# Fitting a helical minibinder to dihydroxyacetone kinase subunit L

How does a small protein grip a surface where acidic and oily side chains lie together? Covering the oily ones is favorable, but stripping water from a carboxylate is costly unless it finds another partner. That is the problem at this largely helical site on dihydroxyacetone kinase subunit L from Cetobacterium.

The target: MQEIGRKGIKNLFSITADFLLSHCNEFNKIDSKYGDGDHGVTITKICHTIENHVDNWEENYSIKKFIENLGEDIMGVNGGSAGPLWGTLFIGLSIPLANEEKLSIESFKKMFKSSLDELQEITLAKIGDKTMMDSFIPAVESILSYKGESLEEMFNSASEAAIKGCENTKDYTAKFGRAKNYGDKTIGTIDAGAYSISFLFQGFSKALKA

The 67-residue starting binder: MTEVQKSAKELVKDDLKKGVKLGEAFKRVVLKLDKEADKTFKTDADKIEAYREIRKSTFEAFLENAN

Predicted structure:
């Protein structure tokens, strides 16, 4: 599969939202040690927003308009930094689009490059700082470097990169958020934001295998 | 720069202090920019940059309010 249209995008987002929802108790659990313990509550709200937009996507809306409106509503999700950060992620996906009726591998490369650029405008977090960026950056780099012709293969490789980035957060000291106050005590734990981002890309990979 | 670009962070901070949720505060500043955008910006690049600044200002206000 080299491209997807509206039906494929609906399935991509719906299956991914369902996948994330099934793990929100884990997101809360990981977040409870050095965070507020409510990351999964926030991700639940984001997933319900995704499902609502998928269910209400009218034929007169372009792919760009759909993703833009979704991202703006995700910005509105209350609960920690995940709303604004995930909102920026989705808004960024929409910026390079115009009137496409299908998204190709090249479309997704532009979309994820833009999403990374937008996130880097609002956070200074780098690889090693124990944040969502530790999963997101490797996943986007995998997408940008992908040279094949399969969306399934591309997102599977991005998923593997996101998971590896998430696992590496065990070795990091938290530099951001509430966890920063615990310093080196955070070493040995996975970052909840990186964990949920790794599940976002696992969801994308899962949706394209279906 | 539009007035909303100059004031976005303080508008969001004021809303947050009043108990307005971040999402509503963000939508309010986006709507203000929407009303001015077609009359103010001559290029798509300038328009894109203005909305980026609104998002950045919103996130900065959120971080400052969380401290």
């Amino acid at each position: 599969m080299q491209e997807i249209g509206r039906k494929g995008i609906k399935n991509l987002f719906s299956i991914t939202a369902d996948f994330l929802l099934s793990h929100c108790n884990e997101f809360n659990k990981i977040d409870s040690k050095y965070g507020d313990g409510d990351h999964g509550v926030t991700i639940t709200k984001i997933c319900h927003t995704i499902e609502n937009h998928v269910d209400n996507w009218e034929e007169n809306y372009s792919i760009k308009k759909f993703i833009e409106n979704l991202g703006e509503d995700i910005m509105g999700v209350n609960g920690g930094s995940a709303g604004p950060l995930w909102g920026t992620l989705f808004i960024g996906l929409s910026i390079p689009l115009a009137n496409e009726e299908k998204l190709s591998i090249e479309s997704f490369k532009k979309m994820f490059k833009s999403s990374l650029d937008e996130l880097q405008e609002i956070t200074l977090a780098k690889i090693g700082d124990k944040t969502m960026m530790d999963s997101f950056i490797p996943a986007v780099e995998s997408i940008l470097s992908y040279k094949g012709e399969s969306l399934e293969e591309m997102f599977n490789s991005a998923s593997e990169a996101a998971i590896k980035g998430c696992e590496n957060t065990k070795d990091y000291t938290a530099k951001f958020g509430r966890a920063k106050n615990y310093g080196d005590k955070t070493i040995g734990t996975i970052d909840a934001g990186a964990y949920s981002i790794s599940f976002l890309f696992q969801g994308f990979s899962k949706a394209l295998k279906a | 720069m539009t007035e909303v670009q100059k004031s976005a962070k303080e508008l969001v901070k004021d809303d947050l202090k009043k108990g307005v949720k971040l999402g509503e505060a963000f939508k309010r500043v986006v709507l203000k920019l929407d009303k001015e955008a077609d009359k103010t910006f001559k290029t798509d690049a300038d328009k894109i940059e203005a909305y980026r600044e609104i998002r950045k200002s919103t996130f900065e206000a959120f971080l400052e309010n969380a401290n």

Nothing here is measured in a lab: both structures and outcomes are computer predictions. Each mutant is made from the best binder so far, the template, and its replacements carry forward only if it beats that template.

## 1. I48V and F59V

In binder helix 3, I48 rests on target I95, and F59 covers target S81, P84, L85 and I122. With valine at both, how does affinity compare with the template's?

It is predicted to fall short. V48 has no lasting contact and V59 reaches only target I122. Valine seems too short, though either loss could be responsible.

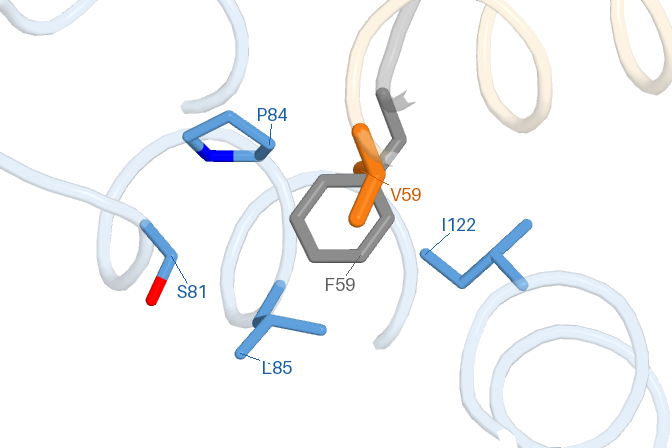
F59V beside target S81, P84, L85 and I122, with the old side chain gray, the new orange and target residues blue. These views use one predicted model apiece and draw its polar contacts as dashes; the text goes by what most predictions agree on, which may be fewer bonds.

## 2. R55H and K56V

In the same helix, R55 lies against target I91 and forms a salt bridge with target E118, while K56 touches target I122. Do histidine and valine make a better binder?

No, a far poorer one is predicted, with no reliable placement on the target. Shorter, mostly neutral histidine probably cannot sustain the bridge, but K56V may contribute.

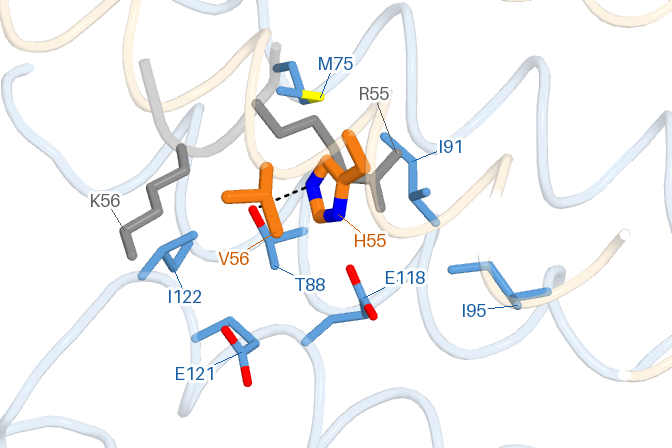
R55H and K56V with target I91, E118 and I122.

## 3. R52F and T58V

Also in helix 3, R52 lies along target E118 and E121, pairing with the charge of E118; T58 grazes target M75. These replacements would impair recognition: true?

True, and severely in the prediction, which settles on no convincing complex. Phenylalanine has no charge to offer the glutamates, a plausible cause that we cannot separate from T58V.

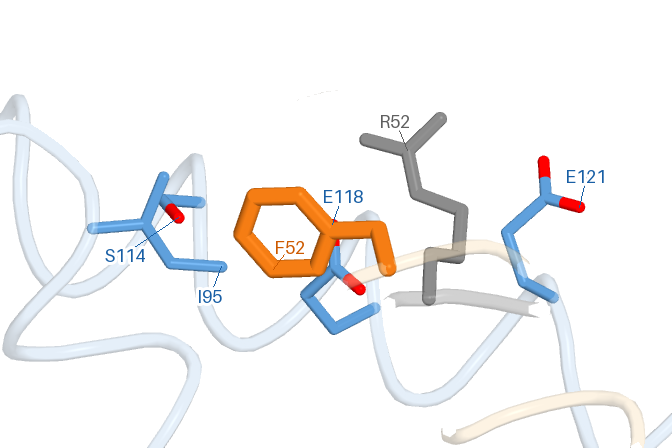
R52F overlaid on the template's pose, near target E118 and E121.

## 4. L22K and R55D

L22, in helix 2, touches target P84 and makes a backbone hydrogen bond to target N78. R55 bridges to target E118. How does this mutant compare?

Its expected affinity falls far short, and its position is uncertain. Aspartate would face another acid, suggesting repulsion, while lysine may suit the proline poorly.

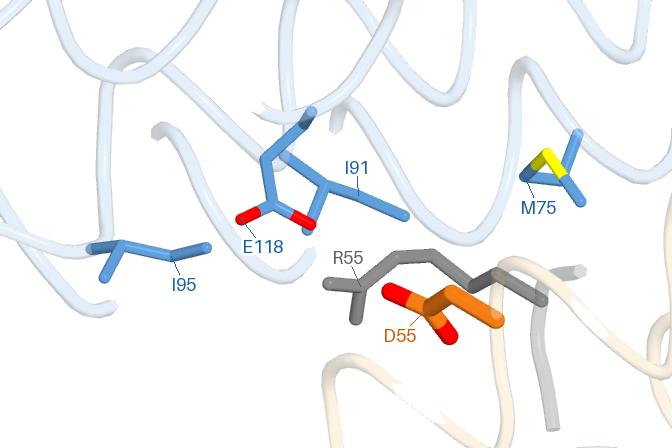
R55D overlaid on the template's pose, near target I91 and E118.

## 5. I48L and R52N

I48 meets target I95, and R52 meets target E118 and E121. Is the version with leucine and asparagine a better binder?

No, it is computed to be much poorer, without a dependable docking. Leucine is a modest change, so suspicion falls mainly on losing arginine's charge and reach.

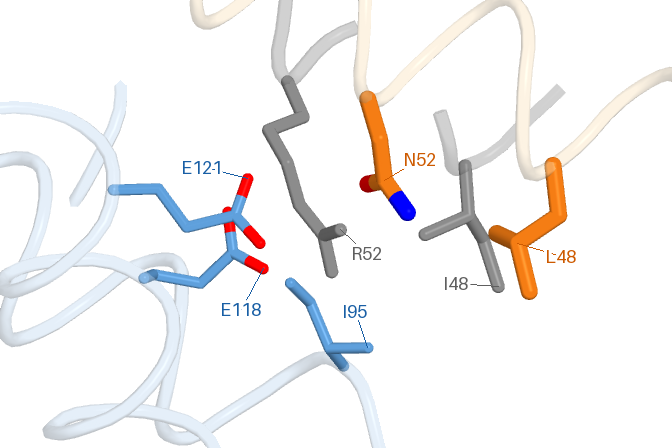
R52N and I48L with target I95, E118 and E121.

## 6. K21R and R52E

K21, in a binder loop, leans on target N78; R52 pairs with target E118. Is it true that these replacements harm recognition?

Yes, predicted recognition suffers, and the binder sits differently. R21 hydrogen-bonds to target N69 and touches target E72, but approaches the like charge of target K65. E52 now meets target L124. Repulsion from the glutamates may drive the shift.

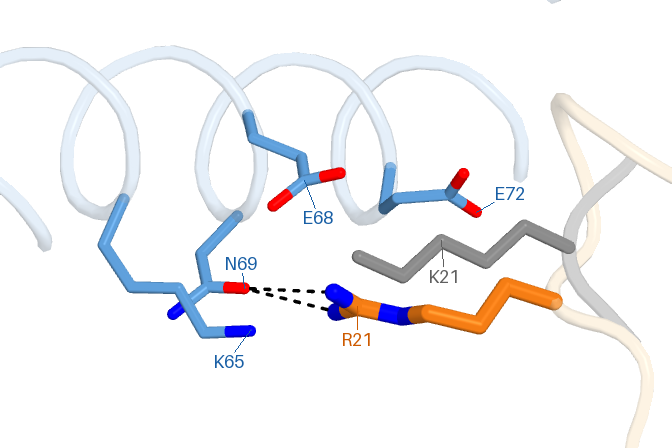
K21R near target K65, N69 and E72, with the old binder overlaid on the new pose.

## 7. L22N and S57L

L22 contacts target N78 and P84, while S57 in helix 3 has no regular target partner. Where does this mutant stand against the template?

Its modelled affinity matches closely, so the template stays. N22 touches target G76 and hydrogen-bonds to target N78; L57 remains unengaged. Binder F62 loses target G80 and S81, so gains and losses may cancel.

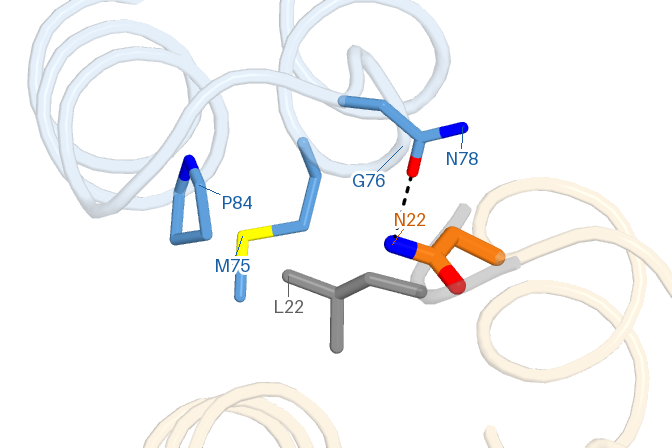
L22N with target G76, N78 and P84.

## 8. K21T and V30H

K21 rests on target N78, and V30 in helix 2 brushes target E72. Do threonine and histidine bind better?

No, the predictions are on par, and neither replacement is kept. T21 and H30 nestle against those same respective partners and hydrogen-bond to them. Perhaps the new bonds only repay the cost of displacing water.

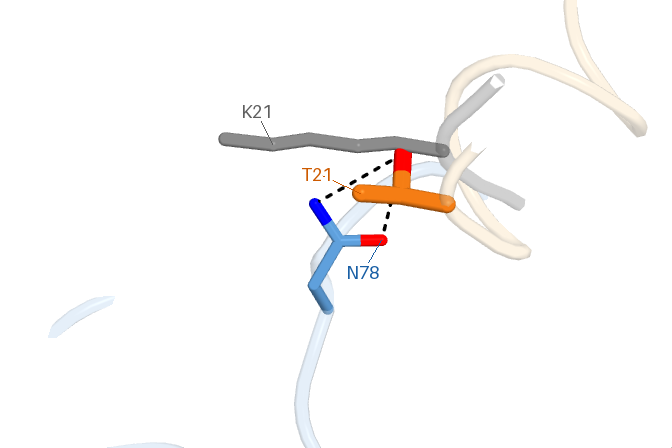
K21T beside target N78.

## 9. F26L and L63S

F26 in helix 2 presses on target M75, and L63 in helix 3 skims target S81. Shrinking both would impair recognition: true?

True, by prediction, and no clear binding arrangement emerges. An aromatic ring may cover methionine better than leucine does, although serine could also weaken the binder's helix.

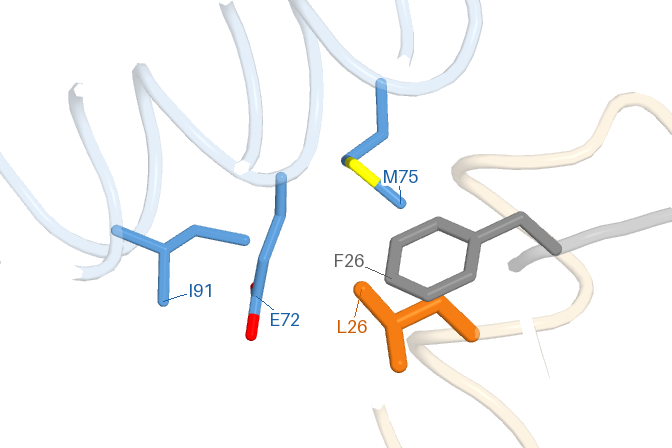
F26L with target E72, M75 and I91.

## 10. K21Q and G23Y

K21 touches target N78, and G23 in helix 2 lies just within reach of target G76 and N78. How do glutamine and tyrosine compare?

Predicted affinity drops far below the template's, with no trustworthy complex. Tyrosine may crowd a close approach that glycine permits, but its effect is not isolated.

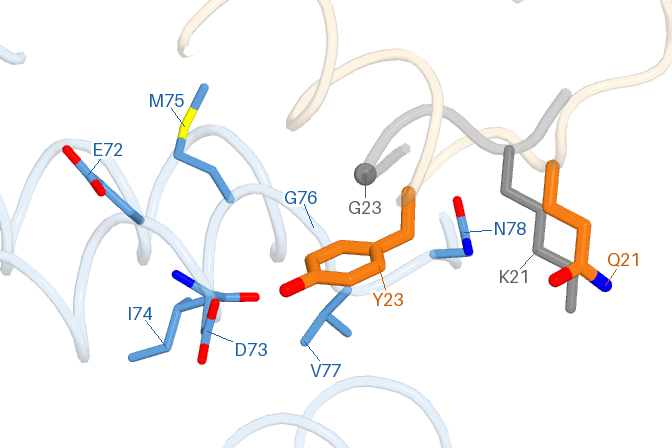
G23Y and K21Q overlaid on the template's pose, near target G76, V77 and N78.

## 11. F26H and R52N

F26 covers target M75, while R52 engages target E118 and E121. Is this mutant the better binder?

No, it is expected to be far poorer, and its placement is unresolved. It probably gives up both a nonpolar contact and a salt bridge.

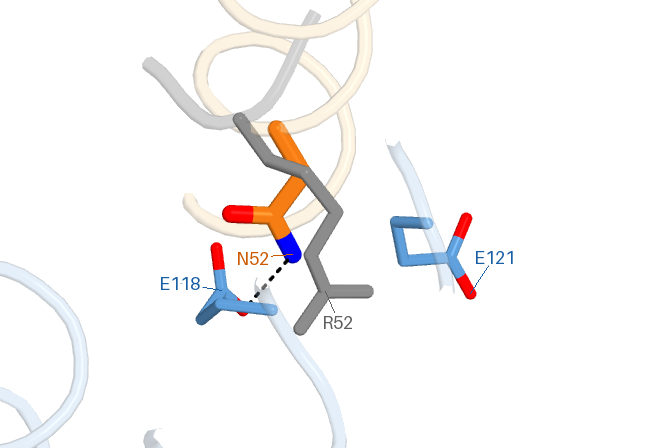
R52N beside target E118 and E121.

## 12. R52Q and E64K

R52 bridges to target E118; E64, farther along helix 3, has no persistent target contact. Would these replacements damage recognition?

Yes, the predicted damage is large, leaving no credible docking. Glutamine is longer than asparagine but equally uncharged, which suggests that charge matters at position 52, with E64K a possible contributor.

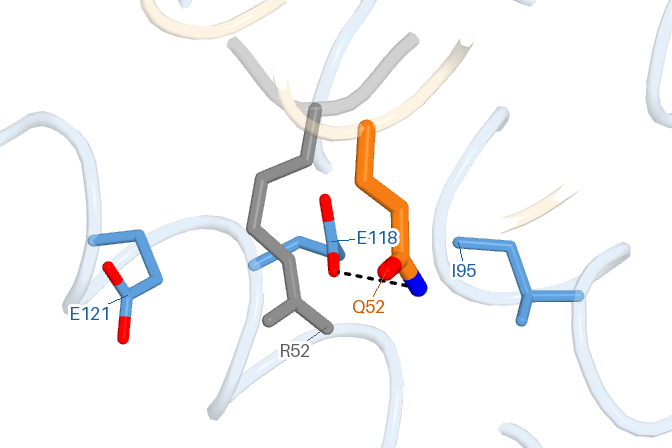
R52Q with target I95, E118 and E121.

## 13. D44E and A66L

Neither D44 in helix 3 nor A66 in the binder's tail consistently touches the target. How does this mutant's affinity compare?

It is predicted to outperform the template, and takes its place. Neither new residue gains a steady partner, so contacts do not explain the result. Glutamate's greater preference for helices is one possibility.

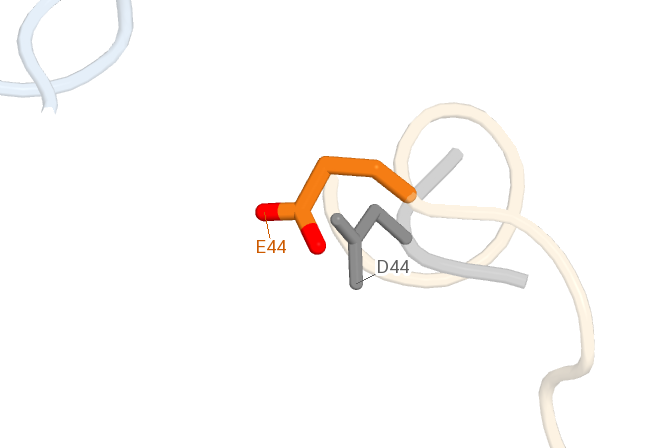
D44E, with no target residue close enough to draw.

## 14. L33Q and Y51K

L33 in helix 2 and Y51 in helix 3 also lack lasting target contacts. Do glutamine and lysine make a better binder?

Yes, a far better one by prediction, and it becomes the template. Neither newcomer holds the target, but contacts shift elsewhere. Binder K21 settles against target N78, G23 gains a backbone hydrogen bond to that residue, and E24 bonds backbone to backbone with target G76. Binder L22, F26 and K56 release target P84, E72 and I122, respectively. The pair may act indirectly by adjusting how the helices sit.

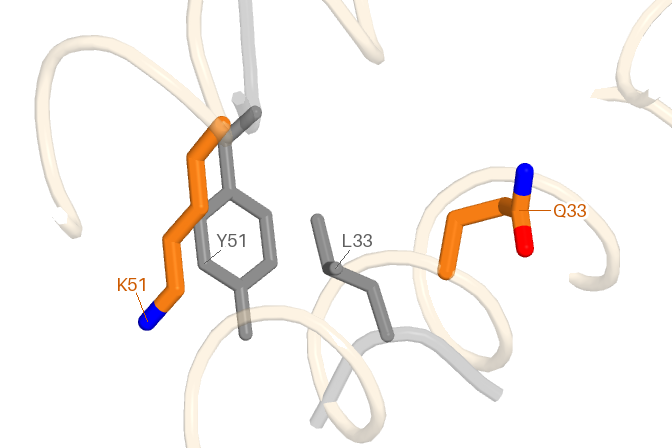
L33Q and Y51K, with the old binder overlaid on the new pose and no target residue near enough to draw.

## 15. L31V and F59V

In this template, L31 in helix 2 lies on target E72 and M75, and F59 on target P84, L85 and I122. Two valines would impair recognition: true?

True, and the computed loss is large. V31 merely grazes target E72, and V59 loses target L85. Binder E24, K27 and F62 lose contacts with target G76, M75 and S81, respectively, while binder D34 nears the like-charged target E72. Smaller side chains seem to unsettle the wider interface.

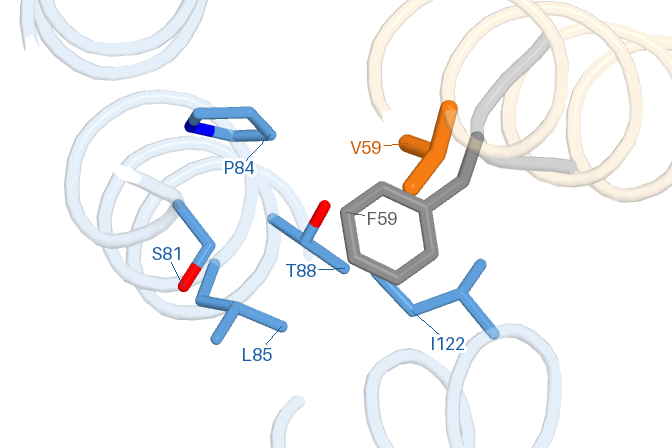
F59V with target P84, L85 and I122.

## 16. E24N and F62L

E24 in helix 2 shares a backbone hydrogen bond with target G76; F62 in helix 3 covers target G80, S81 and P84. How does this mutant measure up?

It falls far short in predicted affinity. N24 hydrogen-bonds to target N78 instead, L62 only brushes target S81 and P84, and binder I48 leaves target I95. The new bonds apparently cannot offset the lost packing.

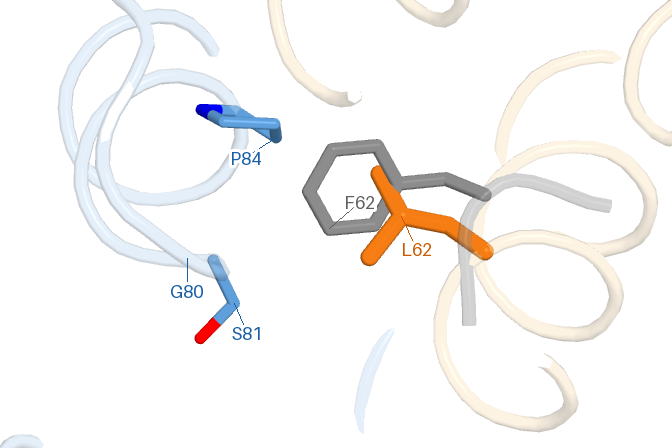
F62L with target G80, S81 and P84.

## 17. S7A and K51H

S7 in helix 1 and K51 in helix 3 have no stable target partners. Is the version with alanine and histidine a better binder?

Yes, it is predicted to be, and both replacements stay. Neither steadily contacts the target, though binder K56 now meets target E121. Alanine may stabilize its helix, but the cause remains uncertain.

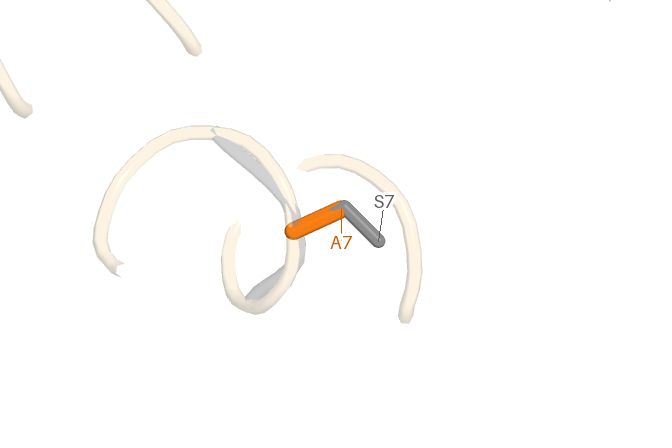
S7A, with no target residue close enough to draw.

## What does this target want?

The best design is mutant 17, predicted to bind far better than the start. It carries S7A, L33Q, D44E, Y51H and A66L.

Its sequence: MTEVQKAAKELVKDDLKKGVKLGEAFKRVVLKQDKEADKTFKTEADKIEAHREIRKSTFEAFLENLN

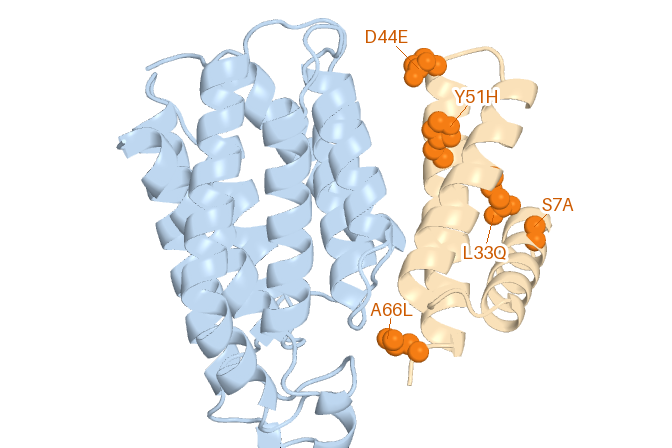
The final complex, target pale blue and binder pale orange, with side chains that differ from the start as orange spheres.

The predictions favor long, positive side chains facing the acids: binder R52 and R55 at target E118, and binder K27 at target D73. They also favor substantial nonpolar cover: binder F26, V30 and L31 on target M75, binder I48 on target I95, and the rings of binder F59 and F62 around target S81 and P84. Binder G23 and E24 supply backbone hydrogen bonds to target N78 and G76, and binder L66 ends up against target G80.

Because replacements come in pairs, individual roles remain inferences. Still, the predictions argue against removing or reversing either arginine's charge, shrinking the interface phenylalanines, or adding bulk at binder G23. They favor preserving that binding face and varying positions outside direct contact, where every predicted improvement here originates.